# Editing a nanobody against a Phytophthora kernoviae UPF0029 protein

The target, from a UPF0029 domain-containing protein of Phytophthora kernoviae: MAIIRRSGVKLGPGGLIRAYGAAAQEVLEQAEIIDKVPTQFLRVRTSFSYVDVVKRACEHFTAEFVSQEFTQDATFTLSVPVHNTTQFVDFVKTKSSGRVEVEEL

The starting nanobody binder, numbered sequentially along its chain: DVQLVESGGGSVQAGGSLRLSCAASGRTSDIYTYAWFRQAPGKEREFVVAIKRDSGSTSYADSVKGRFTISVDNAKDTVYLQMNSLKPEDTAVYYCAAFTVGRNRLYFSLYWGLGTQVTVSS

Predicted complex (target, then binder):
């Protein structure tokens, strides 16, 4: 489990795998505070045709699901590492021809 | 994975009522939201109503507010749509949908049923 030293920090699956397949002694000798990754909230609104684009973006850029609302559109609140936000936005805009709306919260 | 099976569709005169059911199976504990959508011939699939599985919070399309009621029985993993005061413009294939979120909140998916026909004659 990730140790969070400041708000908004999350480890993706790859970060967990990297750190801790070792024997207990090796883990203790290498035990450092797990690198914190600052995150921010994004609100993403899309037609249901592009939900899969948002799903793939979350997988690529380590975004975490926070909440979802259905209306005529699917609206997601996501927690995205700050250093991935530009790439996340570019990915969803490109794959949807501009049809996915993203708002930083 | 989640499977969804709708039932309860049929033909009814305007002003009548129908009740749709959608039975979910598989990894139903992952379901975050159930929803009903509909698609009339030649039109895009449109949102009707949603309910969050755990909180029971609902959202209705304006065109059905006051006439349709969604409910969920989590013990049976079944969602219902009570449709009253039906109009010819409600004629459509009605699809059950489930939005799932994985346990670590890194994965989500949208699943669809095969749909059930509702026909409202004037």
């Amino acid at each position: 489990m990730a140790i969070i030293r400041r708000s908004g920090v999350k480890l993706g699956p790859g970060g967990l795998i990297r750190a801790y397949g070792a024997a207990a002694q090796e883990v203790l000798e290498q035990a450092e505070i797990i690198d914190k990754v600052p995150t921010q909230f994004l609100r993403v609104r899309t037609s249901f045709s592009y939900v899969d684009v948002v799903k793939r973006a979350c997988e690529h850029f380590t975004a975490e699901f926070v909440s979802q609302e259905f209306t005529q559109d699917a609206t997601f609140t996501l927690s995205v590492p700050v250093h991935n936000t530009t790439q996340f936005v570019d990915f969803v805009k490109t794959k949807s021809s501009g049809r996915v709306e993203v708002e930083e919260l | 994975d989640v499977q969804l099976v709708e039932s309860g569709g049929g033909s009814v005169q305007a002003g009548g009522s129908l009740r749709l059911s959608c039975a979910a199976s598989g990894r139903t504990s992952d379901i975050y939201t159930y929803a009903w959508f509909r698609q009339a011939p030649g039109k895009e699939r449109e949102f009707v109503v949603a309910i969050k599985r755990d909180s029971g919070s609902t959202s209705y399309a304006d065109s059905v507010k006051g006439r349709f009621t969604i409910s969920v029985d989590n013990a049976k993993d079944t969602v219902y749509l009570q449709m009253n005061s039906l109009k010819p413009e409600d004629t459509a294939v009605y699809y059950c949908a489930a939005f799932t979120v994985g346990r670590n909140r890194l994965y989500f998916s949208l699943y669809w049923g095969l749909g059930t026909q509702v026909t409202v004659s004037s």

All structures here are computed models, and every binding outcome is a prediction drawn from them, not a measurement.

1. What follows from the binder's CDR3 edits Leu106 to Arg and Ser109 to Asn? Leu106 rests against target Glu64, and Ser109 grazes target Lys55. Prediction: affinity is higher, and this candidate becomes the incumbent, the design to beat. Arg106 adds a salt bridge to Glu64 and Asn109 hydrogen-bonds to Lys55, though binder Phe108 loses touch with target Phe65. Better polar pairing probably helps, but either edit could be responsible.

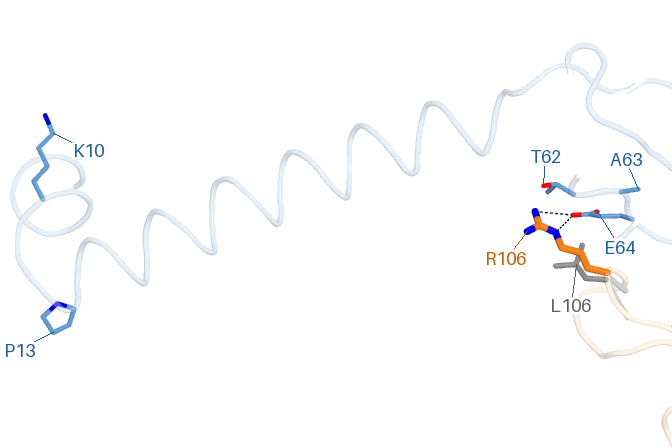
Leu106 to Arg near target Thr62, Ala63 and Glu64, with the old side chain gray, the new one orange and target residues blue. In every panel, a dashed line is a polar contact in that particular model; only those that persist from model to model count as bonds in the text.

2. How does the binder fare with Thr33 to Ala in CDR1 and Phe108 to Met in CDR3? Thr33 hydrogen-bonds to target Gln68 and touches Phe70, while Phe108 sits against target Val54, Lys55, Cys58 and Phe76. Prediction: affinity is far lower. No reliable binding arrangement emerges. Alanine lacks the hydroxyl and methionine the rigid ring, and either loss might unsettle the interface.

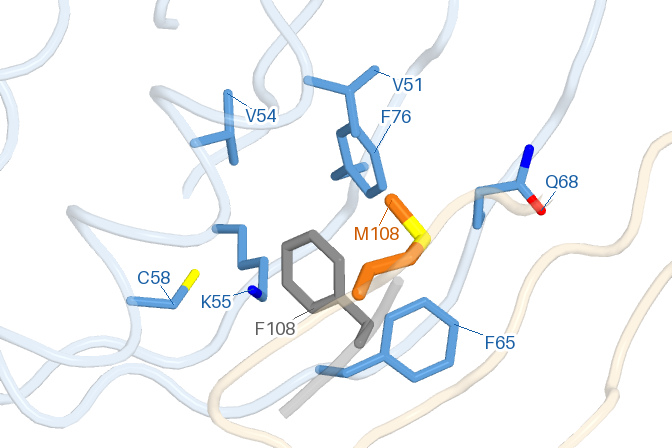
Phe108 to Met, overlaid on the incumbent's pose, near target Val54, Lys55, Cys58 and Phe76.

3. What does Asp54 to Ile do in the binder's CDR2? The aspartate has no lasting contact with the target. Prediction: affinity is essentially unchanged, and the incumbent stays. Isoleucine finds no partner either, which probably explains why trading a charge for a hydrophobic group matters so little.

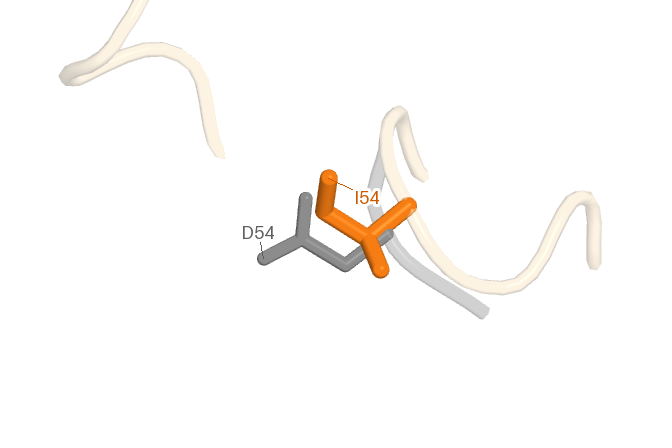
Asp54 to Ile, with no target residue near enough to show.

4. What happens with Arg105 to Ser and Phe108 to Asp in the binder's CDR3? Arg105 lies against target Phe65, pairs with it backbone to backbone, and hydrogen-bonds to the main chain at Phe65 and Val66. Phe108 occupies the patch around target Val54 and Phe76. Prediction: the candidate has far lower affinity. Its placement on the target is uncertain. Putting a carboxylate on a largely nonpolar patch is a plausible cause, although the serine may contribute.

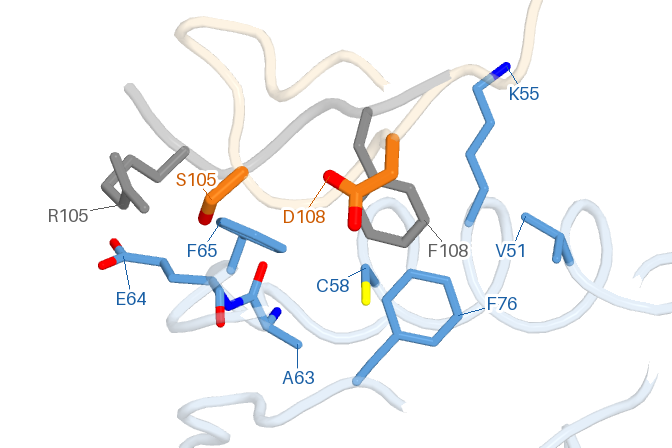
Phe108 to Asp and Arg105 to Ser, overlaid on the incumbent's pose, near target Lys55, Cys58, Glu64, Phe65 and Phe76.

5. Where do Arg106 to Lys and Asn109 to Tyr take the binder? Arg106 forms a salt bridge with target Glu64, and Asn109 a hydrogen bond with target Lys55. Prediction: affinity ends up much lower. Lys106 and Tyr109 touch the same partners, but both polar bonds disappear. This suggests that keeping a positive charge or adding bulk cannot replace well-placed bonding groups.

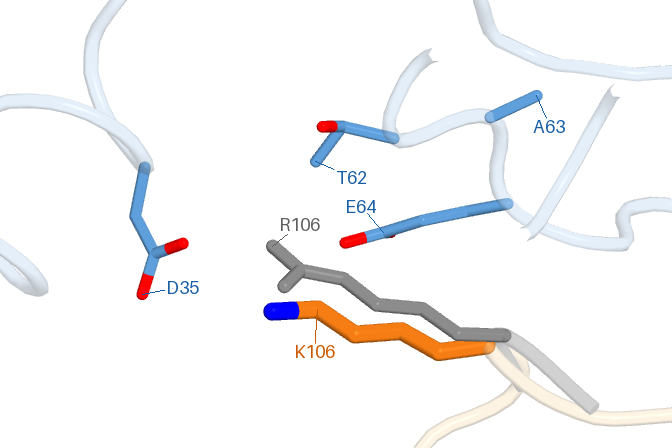
Arg106 to Lys beside target Thr62, Ala63 and Glu64.

6. What comes of Phe99 to Leu and Phe108 to Ser in the binder's CDR3? Phe99 nestles among target Phe65, Gln68, Phe70 and Phe76, and Phe108 spans target Phe76 and the helix bearing Val54. Prediction: far lower affinity results. The binder adopts a different pose, with Leu99 against target Gln40 and Phe41 and Ser108 lacking a steady partner. Removing both rings probably leaves too little to hold the original site.

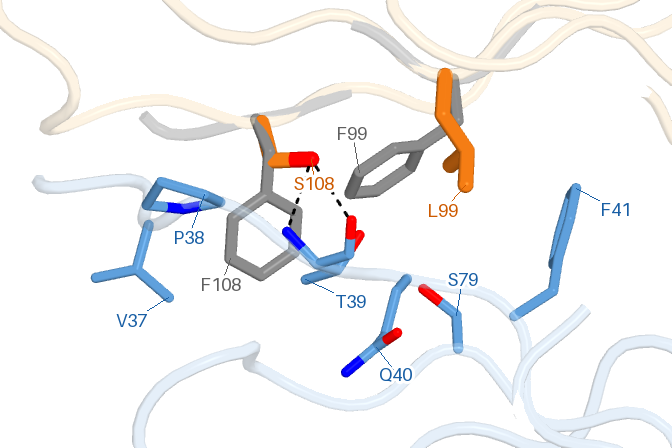
Phe99 to Leu and Phe108 to Ser, with the incumbent overlaid on the candidate's pose, near target Thr39, Gln40 and Phe41.

7. How does the binder respond to Tyr32 to Met in CDR1 and Asn104 to Asp in CDR3? Tyr32 touches target Phe65 and Gln68, while Asn104 has no regular partner. Prediction: affinity is higher, making this the new incumbent. Met32 keeps only Phe65, Asp104 stays unengaged, and binder Ala35, Ala50 and Leu110 lose contact with target Phe70. These contacts do not explain the gain, and neither edit can claim it alone.

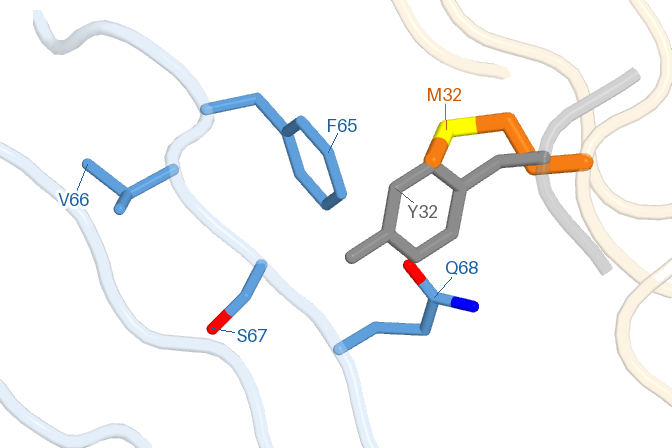
Tyr32 to Met alongside target Phe65, Val66, Ser67 and Gln68.

8. What is the effect of Thr100 to Ser in the binder's CDR3? The threonine does not consistently touch the target. Prediction: affinity holds about level, so the edit is not kept. Serine is similarly unengaged, and the missing methyl group appears to matter little.

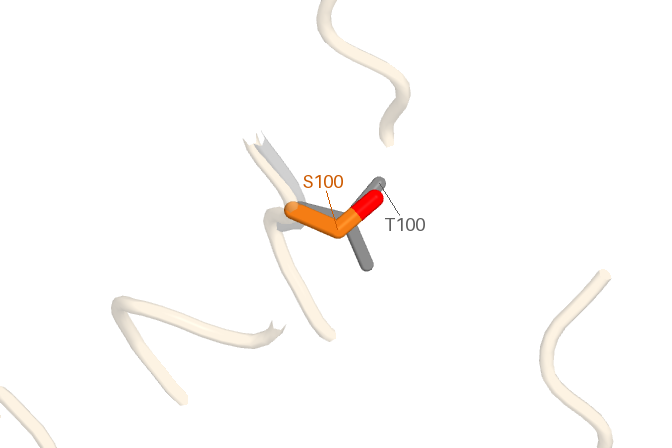
Thr100 to Ser, with no target residue within drawing range.

9. What about the binder edit Arg105 to Asn? In the incumbent, Arg105 has a salt bridge to target Glu64 and a backbone-to-backbone hydrogen bond with target Phe65. Prediction: there is little change in affinity, and the incumbent remains. Asn105 gives up the salt bridge but keeps the backbone bond and leans against Phe65. The main-chain pairing may therefore matter more here than the charge.

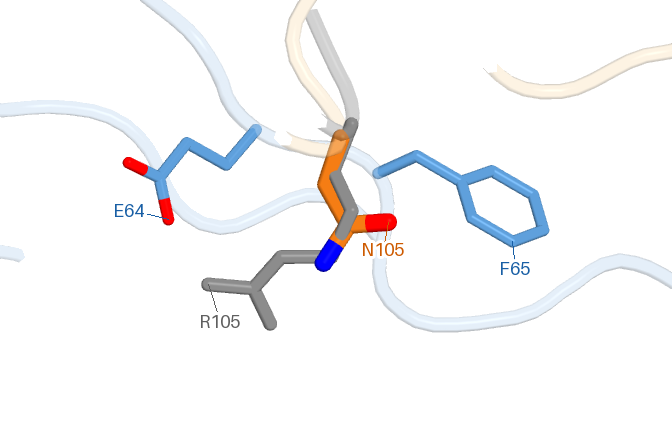
Arg105 to Asn next to target Glu64 and Phe65.

10. How do the binder edits Lys52 to Thr in CDR2 and Arg106 to Tyr in CDR3 play out? Lys52 forms a salt bridge with target Glu69 and hydrogen-bonds to the backbone of Gln68. Arg106 now rests on target Thr62 and Glu64. Prediction: affinity is far lower than the incumbent's. Thr52 has no steady contact, whereas Tyr106 keeps its neighbors and adds target Ala63, and binder Arg105 settles against Glu64. Losing the lysine's bonds is a likely cost, though both edits also remove positive charge near target glutamates.

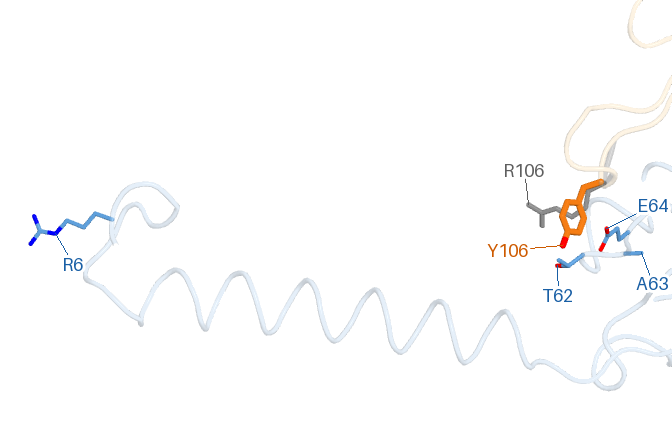
Arg106 to Tyr near target Thr62, Ala63 and Glu64.

11. What results from Ser59 to Trp in the binder's CDR2 and Leu110 to Tyr in its CDR3? Ser59 hydrogen-bonds to the backbone of target Phe70, and Leu110 touches target Val51. Prediction: the pair gives much lower affinity. Trp59 keeps the bond and leans on Phe70, while Tyr110 touches target Phe48, Val51, Phe70, Ala74 and Phe76 and hydrogen-bonds to Gln68. Binder Ala35, Phe37 and Ala50 also meet Phe70, but Lys52 loses its salt bridge to target Glu69 and framework Phe47 leaves target Phe48. The bulky rings may gain contact at the expense of the existing fit.

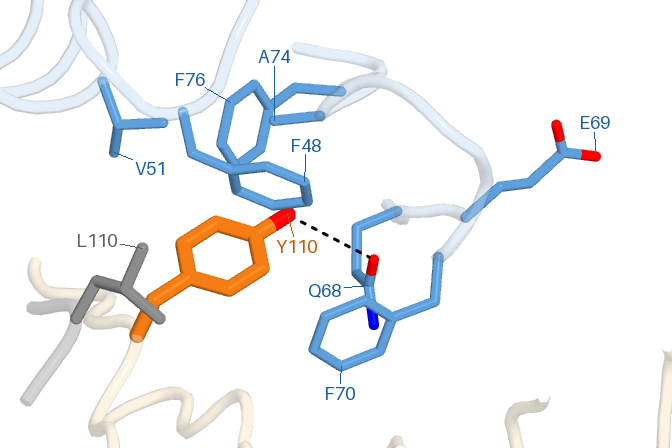
Leu110 to Tyr among target Phe48, Val51, Gln68, Phe70, Ala74 and Phe76.

12. What does Gly102 to Ser bring to the binder's CDR3? The glycine makes no persistent target contact. Prediction: affinity is higher, and the candidate takes over as incumbent. Serine makes none either, and binder Arg106 stops resting on target Glu64, so contacts offer no explanation. Serine allows fewer backbone conformations than glycine and might steady the loop.

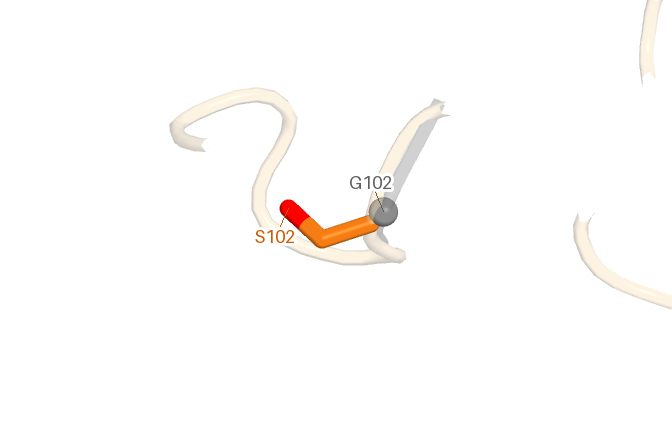
Gly102 to Ser, with no target residue close enough to appear.

13. How does a candidate with Val101 to Leu and Asp104 to Gly in CDR3 compare? Binder Val101 touches target Phe65, and Asp104 has no stable partner. Prediction: its affinity is lower. Leu101 still meets Phe65 and Gly104 stays free. Binder Asn109 and Leu110 settle against target Lys55 and Val51, respectively, but Arg105 loses a hydrogen bond to the Phe65 backbone. A larger side chain or a looser loop could be disturbing that bond.

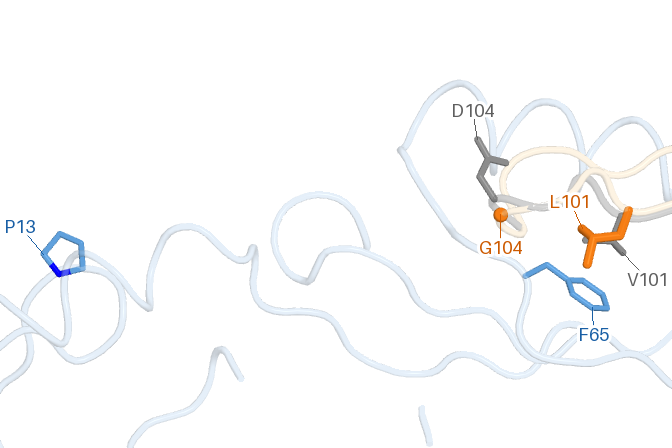
Val101 to Leu and Asp104 to Gly, with target Pro13 and Phe65.

14. What happens when the binder's only edit is Phe108 to Tyr? The ring lies against target Val54, Lys55, Cys58 and Phe76. Prediction: affinity is far lower. Tyr108 keeps these neighbors and adds a hydrogen bond to the Lys55 backbone, while binder Met32 loses target Phe65. The hydroxyl may crowd this largely nonpolar site, or cost more to strip of water than its bond repays.

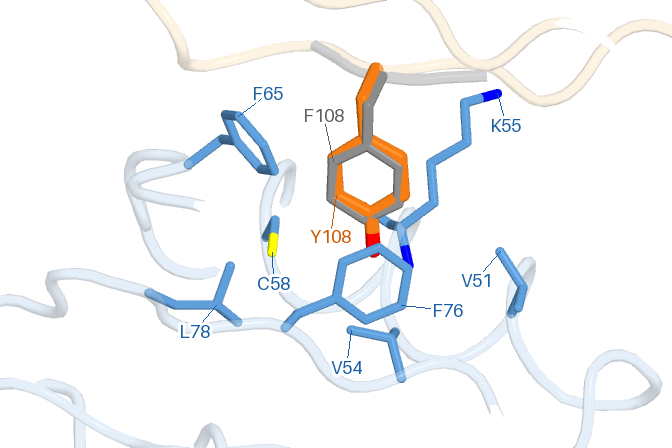
Phe108 to Tyr amid target Val54, Lys55, Cys58, Phe65 and Phe76.

15. Where do Asp104 to Asn and Arg106 to Asn leave the binder? Asp104 lacks a steady contact, while Arg106 now touches target Thr62 and hydrogen-bonds to the backbones of Cys58 and Ala63. Prediction: lower affinity follows. Asn104 remains unpaired and Asn106 only brushes Ala63. Binder Arg105 loses its salt bridge to target Glu64 but bonds to the Val66 backbone, and binder Asn109 leans on target Lys55. Asparagine probably lacks the reach for Arg106's bonds, although the reversal at 104 may also count.

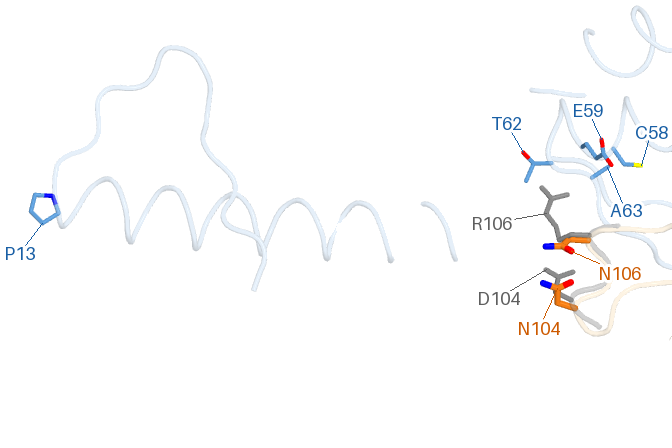
Arg106 to Asn and Asp104 to Asn near target Cys58, Glu59, Thr62 and Ala63.

16. What do Phe99 to Tyr and Arg105 to Gly do in the binder's CDR3? Phe99 contacts target Phe65, Gln68, Phe70 and Phe76. Arg105 forms a salt bridge with target Glu64, lies against Phe65 and bonds to its backbone. Prediction: affinity is much lower. Tyr99 keeps the same neighbors, Gly105 retains only the backbone pairing, and binder Ala50 regains target Phe70. Since asparagine is tolerated at 105, the lost salt bridge alone seems an unlikely cause. Glycine's flexibility and missing side chain, or a hydroxyl among the aromatic rings, could be responsible.

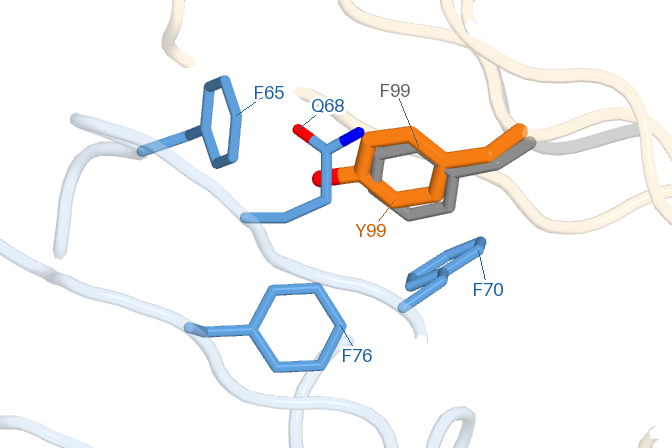
Phe99 to Tyr among target Phe65, Gln68, Phe70 and Phe76.

The best design overall is candidate 12, which carries Tyr32 to Met, Gly102 to Ser, Asn104 to Asp, Leu106 to Arg and Ser109 to Asn. Its predicted affinity is far higher than the starting nanobody's, and its interface is modeled with confidence.

Its sequence: DVQLVESGGGSVQAGGSLRLSCAASGRTSDIMTYAWFRQAPGKEREFVVAIKRDSGSTSYADSVKGRFTISVDNAKDTVYLQMNSLKPEDTAVYYCAAFTVSRDRRYFNLYWGLGTQVTVSS

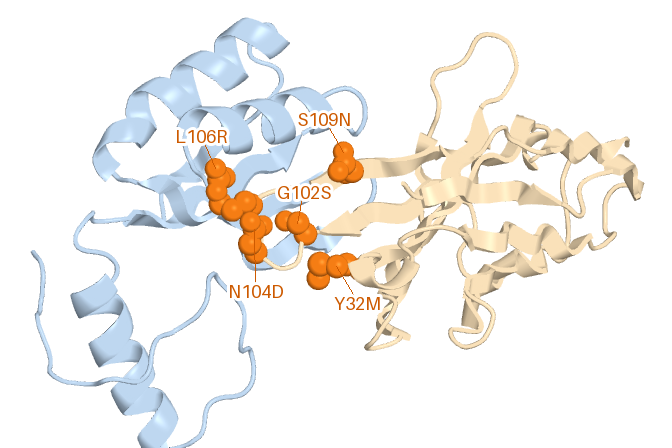
The whole final complex, with the target pale blue, the binder pale orange and side chains that differ from the start as orange spheres.

For this target, the predictions favor an aromatic core with well-placed polar bonds around it. Binder Phe108 fits between the target's Val54–Cys58 helix segment and Phe76, where even tyrosine is disfavored. Binder Phe99 meets target Phe65, Phe70 and Phe76, and also looks best kept, although it is never edited alone. Binder Met32 and Val101 cover target Phe65, while framework Phe37 and Phe47 cover target Phe48.

Around that core, the favored design pairs binder Thr33 with target Gln68, Lys52 with Glu69, Ser59 with the Phe70 backbone and Asn109 with Lys55. Binder position 105 pairs with the target's Phe65 backbone and accepts arginine or asparagine. At 106, the long arginine reaches the target backbone at Cys58 and Ala63. Serine is preferred to glycine at binder position 102, while 54 and 100 tolerate the edits tried. The predictions argue against polar groups at 108 and, less certainly because the edits come in pairs, against shortening Lys52 or Arg106, placing glycine at 104 or 105, and adding bulky rings at 59, 109 or 110.